User: A phenylalanine sits on a strand of my target, a CooT family nickel-binding protein from Chloroflexota, facing a nanobody binder.

Target: MCLSNIFYVDSNGQQQEVMRDVAWMEAHDNGFLFVGLLGEQKFVQGEVRTIDFMDKHSVVLGVNIARHEQVSHASF

Starting nanobody: DVQLVESGGGLVQAGGSLRVSCAASGRTSSIGFMGWFRQAPGKEREFVAAIRWNGDLTYYADSVKGRFTISRDSAKNTVYLQMNSLKPEDTAVYYCAAILQRPVMTLTDAGSYDYWGQGTQVTVSS

The predicted pose of the binder on its target:
Amino acid sequence: MCLSNIFYVDSNGQQQEVMRDVAWMEAHDNGFLFVGLLGEQKFVQGEVRTIDFMDKHSVVLGVNIARHEQVSHASF
Amino acid sequence: DVQLVESGGGLVQAGGSLRVSCAASGRTSSIGFMGWFRQAPGKEREFVAAIRWNGDLTYYADSVKGRFTISRDSAKNTVYLQMNSLKPEDTAVYYCAAILQRPVMTLTDAGSYDYWGQGTQVTVSS
Repeated sequence: MCLSNIFYVDSNGQQQEVMRDVAWMEAHDNGFLFVGLLGEQKFVQGEVRTIDFMDKHSVVLGVNIARHEQVSHASF
Repeated sequence: DVQLVESGGGLVQAGGSLRVSCAASGRTSSIGFMGWFRQAPGKEREFVAAIRWNGDLTYYADSVKGRFTISRDSAKNTVYLQMNSLKPEDTAVYYCAAILQRPVMTLTDAGSYDYWGQGTQVTVSS
């Protein structure tokens, strides 16, 4: 049985591992409660970006990434 | 700054009940979660329960689940821990703590909490 690891992507697009071996995930308002196999509990504010069930066994969370200034523009 | 003051500790017989309180003051709007921790003599401080400051989310350590209830009175900025079916192993100093609002809040790690009360002694006699 492969347990999932939780990652968080900040506004700069940097991904950090925030929790390993997660046994439980529960949605609450603007975030999620995660419960680890050894009893660790974390609340992560954000939205689900990806869930990889097969390869990485991971959940990636984040907030809307601040839009970077673009150097080119599309015309209508 | 947040200030936390616990009260309600005391001596109680095994099987009895006790409620401890934590009054928060200061910049309480910055709080994400409130937690209760306890420390028995010669042991590390351990997580007991947590409650979301602006919501109904609660969570408990397995050792107290079903016996303890964390609640809050938002009008009084006060969090309670109702402790039922008390056992001698529940004897400890109970600490209230606050974790400031942030993207990731670790509820079960004492090192993640930003403000602490001074503690209140709970003693359960057999």

How should I read the effects of mutating the nanobody?

Advisor: They are a structure prediction model's expectations, for shapes and outcomes alike, and real binding may differ. Each step is compared with the reference, the best design so far. Numbering is sequential along each chain.

User: In the binder's CDR3, Val104 touches target Val18 and Val44, and Thr106 touches target Lys42. Does p.Val104Ile + p.Thr106Asp at least match the start?

Advisor: Yes, it is predicted to surpass it, and becomes the reference. Ile104 additionally reaches target Tyr8 and Gln16, while Asp106 forms a salt bridge with Lys42, despite the target's nearby Glu40. Fuller packing, charge pairing or both may help.

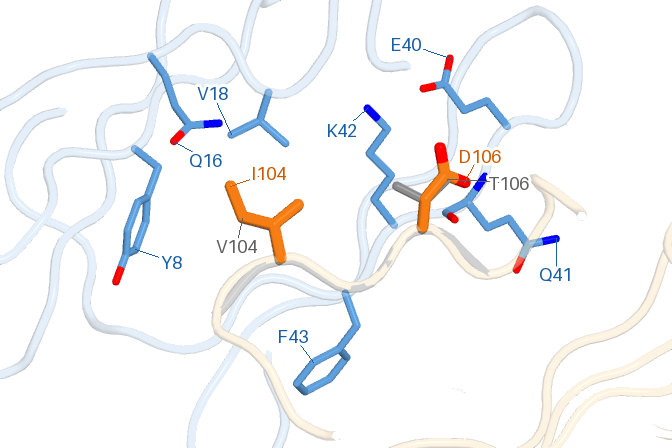
The mutations p.Val104Ile + p.Thr106Asp, with old side chains gray, new ones orange, and target residues including Tyr8, Gln16 and Lys42 blue. Each close-up shows one of several predicted models, with close polar atoms joined by dashes; the text goes by what most predictions agree on, which may be fewer bonds.

User: Binder Phe33 rests against target Phe43, and Ile104 against the target's Tyr8 and Val18 patch. Would binding suffer with p.Phe33Leu + p.Ile104Thr?

Advisor: Yes, predicted binding suffers greatly. Leu33 has no lasting contact, and Thr104 only grazes the target. Both smaller side chains probably leave hydrophobic surface uncovered.

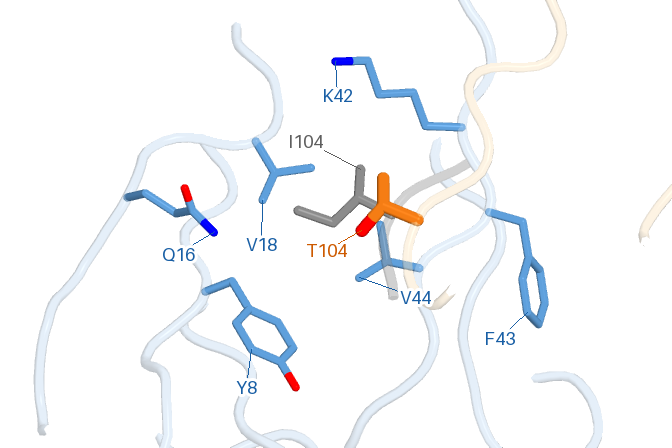
Binder p.Ile104Thr near target Val18, Phe43 and Val44.

User: Binder Pro103 touches target Tyr8 and pairs backbones with target Gln45. Is p.Pro103Ala a gain or a loss?

Advisor: Seemingly a wash in the prediction, so the reference stays. Alanine keeps both interactions, suggesting the proline ring is dispensable.

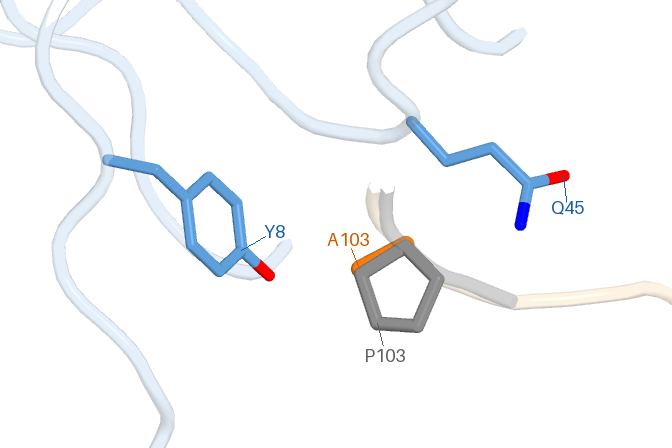
Binder p.Pro103Ala beside target Tyr8 and Gln45.

User: Binder Met105 pairs backbones with target Phe43 and lies against target Gln45. Is binding worse or better with p.Met105Trp?

Advisor: Worse, as modelled. Tryptophan adds contact with Phe43, but binder Gln101 loses its hydrogen bond to Gln45, and Ile104 leaves target Gln16. The bulky ring may displace the loop.

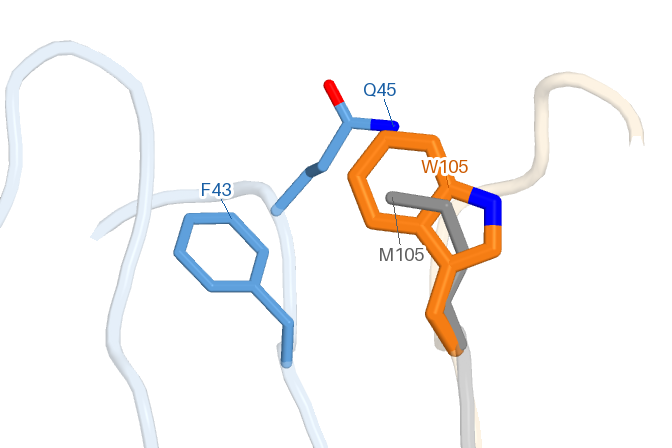
Binder p.Met105Trp beside target Phe43 and Gln45.

User: In CDR2, Arg52 has a salt bridge to target Asp29, a hydrogen bond to target Asn30 and contact with target Phe43. Would p.Arg52Trp strengthen binding?

Advisor: No, predicted binding stays about the same, and the reference stands. Trp52 leans on Asn30, and binder Tyr59 gains a hydrogen bond to target His28, perhaps offsetting the lost bonds.

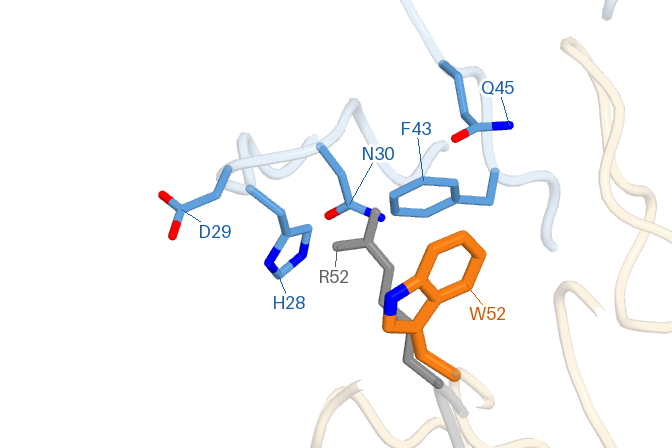
Binder p.Arg52Trp near target His28, Asp29 and Asn30.

User: Say we make p.Pro103Asn + p.Asp106Phe, where proline meets target Tyr8 and aspartate pairs with target Lys42. Gain, loss or no real change?

Advisor: A large predicted loss. Asn103 adds a hydrogen bond to Tyr8, while Phe106 touches target Glu40 and Lys42 without a salt bridge. Losing that charge pair may hurt, though neither mutation is isolated.

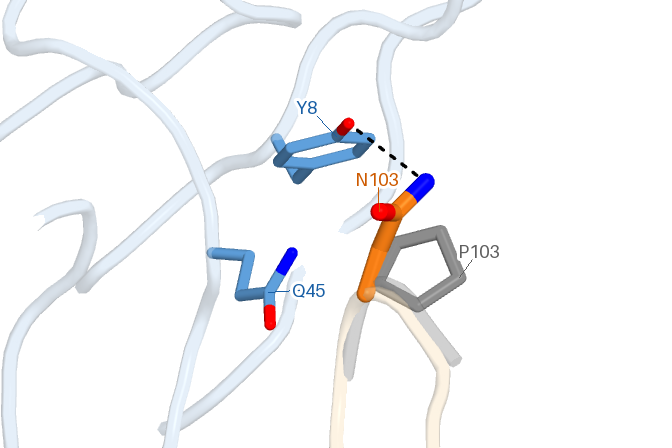
Binder p.Pro103Asn beside target Tyr8 and Gln45.

User: Binder Asp106 pairs with target Lys42, while Thr108 touches target Glu40 and hydrogen-bonds to the target's Gln41 backbone. Is p.Asp106Val + p.Thr108Tyr at least as good as the reference?

Advisor: No, it is predicted to fall short. Both new residues touch Lys42, but the salt bridge and hydrogen bond disappear. Packing alone seems a poor substitute here.

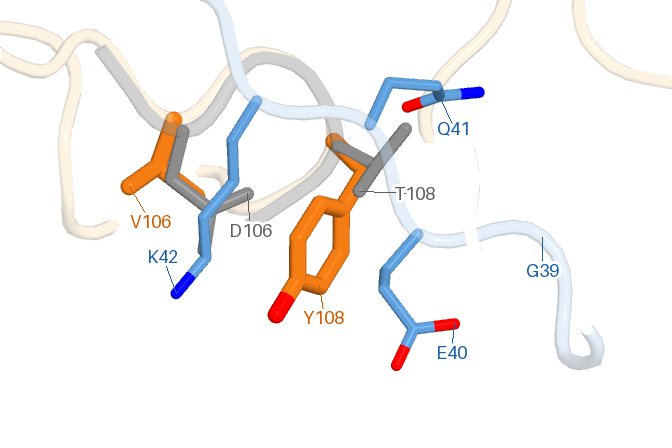
Binder p.Asp106Val + p.Thr108Tyr near target Glu40, Gln41 and Lys42.

User: Would binding suffer with p.Pro103Phe, replacing the proline against target Tyr8?

Advisor: Yes, it is expected to. Phe103 also reaches target Val63, but binder Ile104 loses target Gln16 and binder Asp106 its salt bridge. A large ring may shift the rest of CDR3.

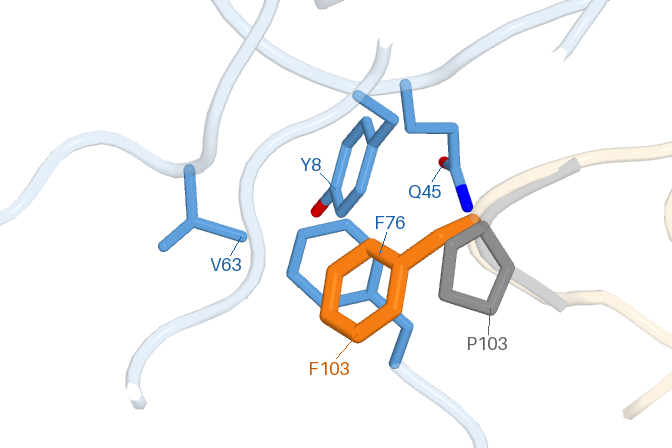
Binder p.Pro103Phe near target Tyr8, Gln45 and Val63.

User: Binder Ile104 sits in the target's Val18 patch, with Asp106 at target Lys42. Is p.Ile104Phe + p.Asp106Asn a gain or a loss?

Advisor: Seemingly a heavy loss, with no reliable complex predicted. Crowding and the missing charge are possible causes, but there are no contacts to check.

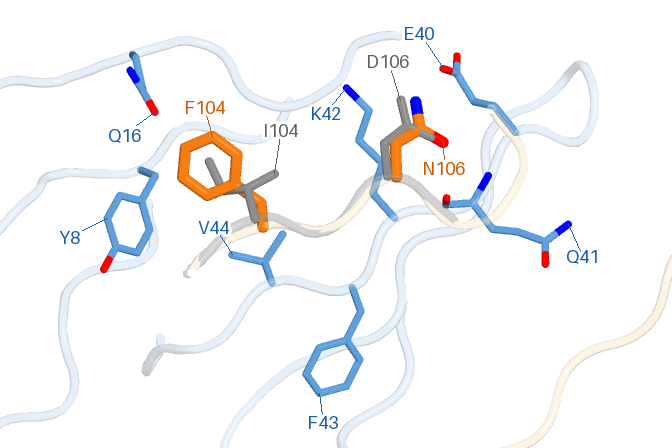
Binder p.Ile104Phe + p.Asp106Asn with target Tyr8, Lys42 and Val44.

User: Binder Arg52 bonds to target Asp29 and Asn30, and Leu57 touches target His28 and Phe43. Is p.Arg52Gln + p.Leu57Ile worse or better?

Advisor: Worse, by prediction. Ile57 keeps leucine's partners, but Gln52 merely brushes Phe43. Unlike tryptophan, glutamine apparently brings nothing to replace arginine's bonds, although Ile57 may contribute.

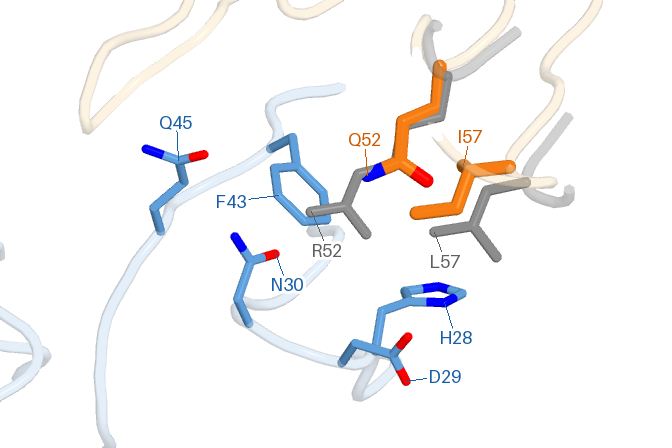
Binder p.Arg52Gln + p.Leu57Ile near target His28, Asp29 and Phe43.

User: Binder Leu107 lies against target Gln41, their backbones hydrogen-bonded. Would p.Leu107Glu strengthen binding?

Advisor: No, predicted binding weakens sharply, and the nanobody cannot be placed reliably. Burying a charge beside the paired backbones is probably costly.

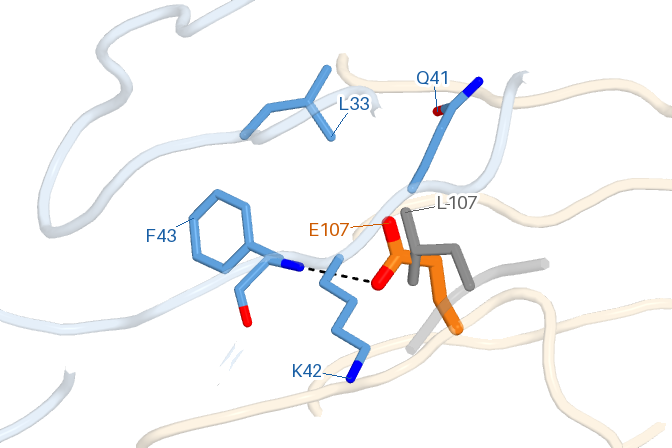
Binder p.Leu107Glu with target Leu33, Gln41 and Phe43.

User: Say we make p.Ile104Leu + p.Leu107His, changing residues that touch target Val18 and Gln41 respectively. Gain, loss or no real change?

Advisor: A large computed loss, without a trustworthy binding geometry. Histidine may be too polar to replace Leu107, though the new shape at 104 could also matter.

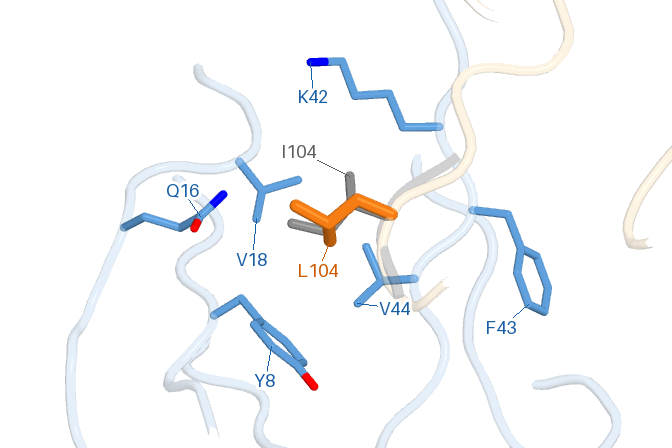
Binder p.Ile104Leu with target Tyr8, Val18 and Val44.

User: Binder Leu57 touches target His28 and Phe43, and Pro103 touches target Tyr8. Does p.Leu57Gln + p.Pro103Ala clear the bar set by the reference?

Advisor: Yes, it is predicted to surpass it, and both mutations carry forward. Gln57 keeps His28 and trades Phe43 for a hydrogen bond to target Asp29, while Ala103 retains proline's contacts. Since alanine alone is neutral, glutamine likely drives the gain, perhaps by suiting this polar edge.

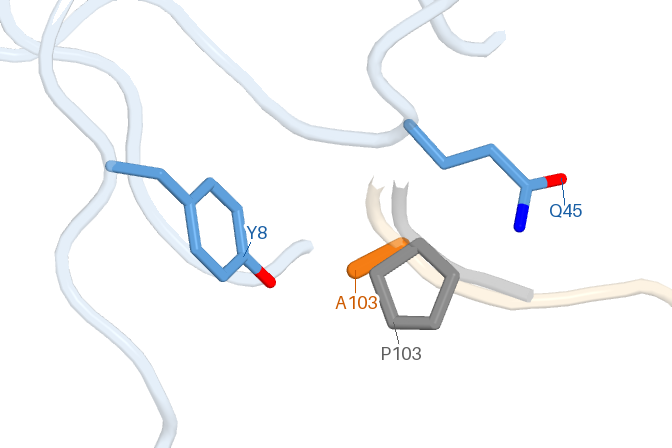
Binder p.Pro103Ala with target Tyr8 and Gln45.

User: Binder Arg102 and Leu107 bond through their backbones to target Gln45 and Gln41 respectively. Would binding suffer with p.Arg102Ala + p.Leu107Gln?

Advisor: Yes, severely in the prediction, which settles on no dependable arrangement. Losing the hydrophobic leucine is a plausible cause, but the share due to Ala102 is unknown.

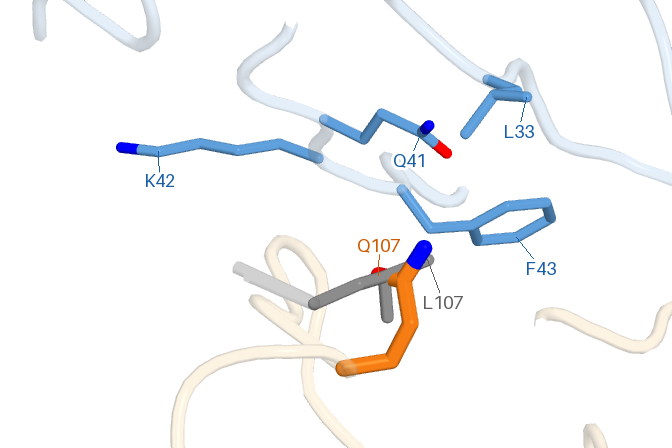
Binder p.Leu107Gln with target Leu33, Gln41 and Phe43.

User: Binder Tyr59 touches target Leu33. Is p.Tyr59Phe a gain or a loss?

Advisor: A predicted gain, making this the reference. Phe59 contacts target His28, Leu33 and Phe43, and binder Leu107 also reaches Phe43. Binder Arg52 trades its salt bridge and its bond to target Asn30 for a hydrogen bond to the target's Asp29 backbone. Dropping the hydroxyl probably lets the ring settle into a hydrophobic cluster.

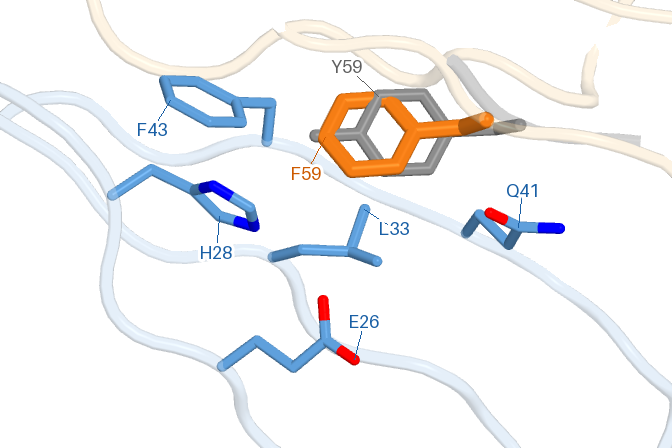
Binder p.Tyr59Phe near target His28, Leu33 and Phe43.

User: Binder Arg52 and Leu107 now both touch target Phe43. Would p.Arg52Leu + p.Leu107Lys strengthen binding?

Advisor: No, it is expected to weaken greatly, and no credible complex emerges. Lysine, like glutamate, may put charge in a nonpolar spot, though Leu52 could add to the loss.

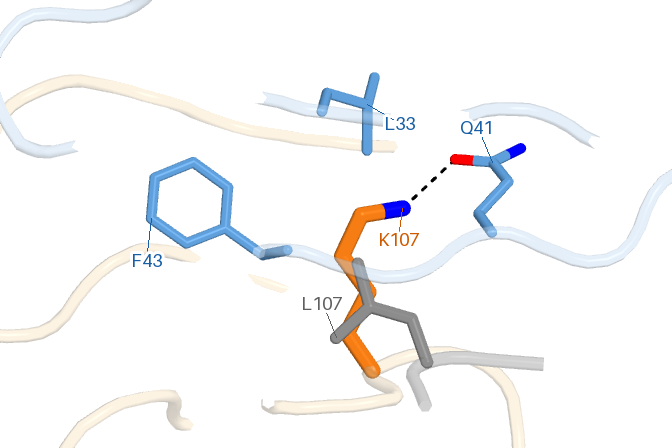
Binder p.Leu107Lys with target Leu33, Gln41 and Phe43.

User: Binder Phe59 meets target His28, Leu33 and Phe43, and Met105 lies along target Gln45. Gain, loss or no real change with p.Phe59Tyr + p.Met105Phe?

Advisor: A large modelled loss. Tyr59 hydrogen-bonds to His28, but it and binder Leu107 lose Phe43. The Phe105 side chain touches Phe43 instead of Gln45. The restored hydroxyl likely loosens the cluster, and a ring at 105 may compound that.

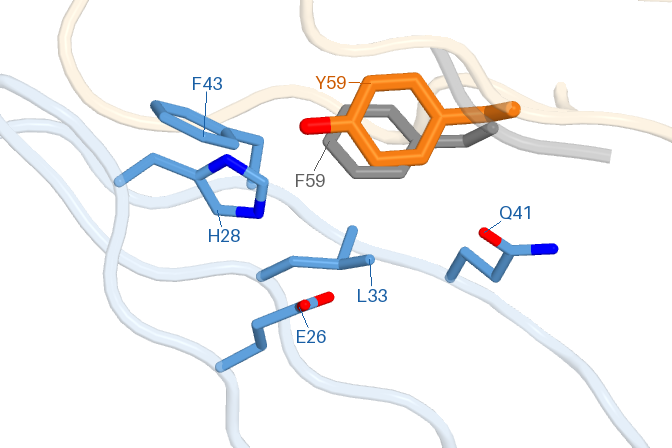
Binder p.Phe59Tyr near target His28, Leu33 and Phe43.

User: Binder Phe59 and Leu107 share target Phe43. Is binding worse or better with p.Phe59Leu + p.Leu107Trp?

Advisor: Far worse, as predicted, with a placement too uncertain for contacts to explain it. Leucine may underfill one space while tryptophan overfills the other.

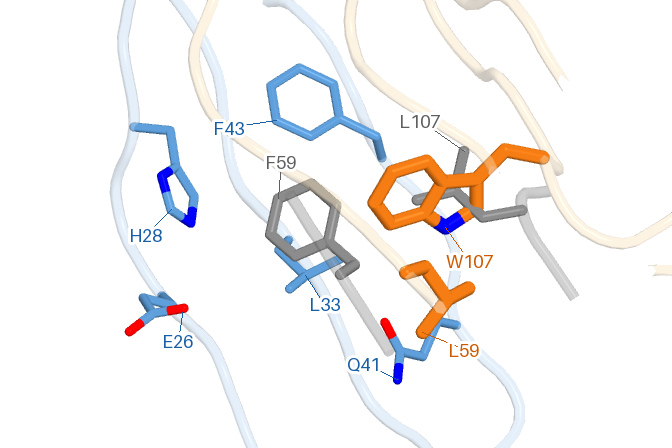
Binder p.Phe59Leu + p.Leu107Trp with target Leu33, Gln41 and Phe43.

User: Which design is best overall?

Advisor: The one carrying p.Leu57Gln + p.Tyr59Phe + p.Pro103Ala + p.Val104Ile + p.Thr106Asp. Its predicted binding is far better than the start's, and its interface is modelled with confidence.

Final nanobody: DVQLVESGGGLVQAGGSLRVSCAASGRTSSIGFMGWFRQAPGKEREFVAAIRWNGDQTFYADSVKGRFTISRDSAKNTVYLQMNSLKPEDTAVYYCAAILQRAIMDLTDAGSYDYWGQGTQVTVSS

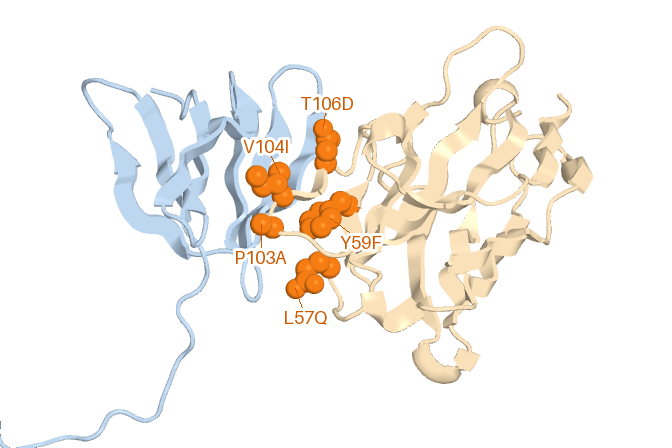
The whole final complex, with the target pale blue, the binder pale orange and side chains that differ from the start as orange spheres.

User: What does this target want from a binder?

Advisor: The predictions favor a CDR3 whose backbone at 103, 105 and 107 pairs with target Gln45, Phe43 and Gln41. Along it, they prefer compact alanine or proline at 103, hydrophobic isoleucine at 104, flexible methionine at 105, aspartate at 106 facing target Lys42, leucine at 107 and hydrogen-bonding threonine at 108. Around target Phe43, they favor phenylalanines at binder 33 and 59, polar glutamine nearby at 57, and arginine at 52, where tryptophan is tolerated. The preferences at 33, 57, 104, 106 and 108 rest on paired mutations and are less certain.

The predictions argue against large rings at 103 or 105, a hydroxyl on the ring at 59 and removing the charge at 106. Above all, they favor keeping Leu107, since every variant replacing it lacks a reliable modelled complex.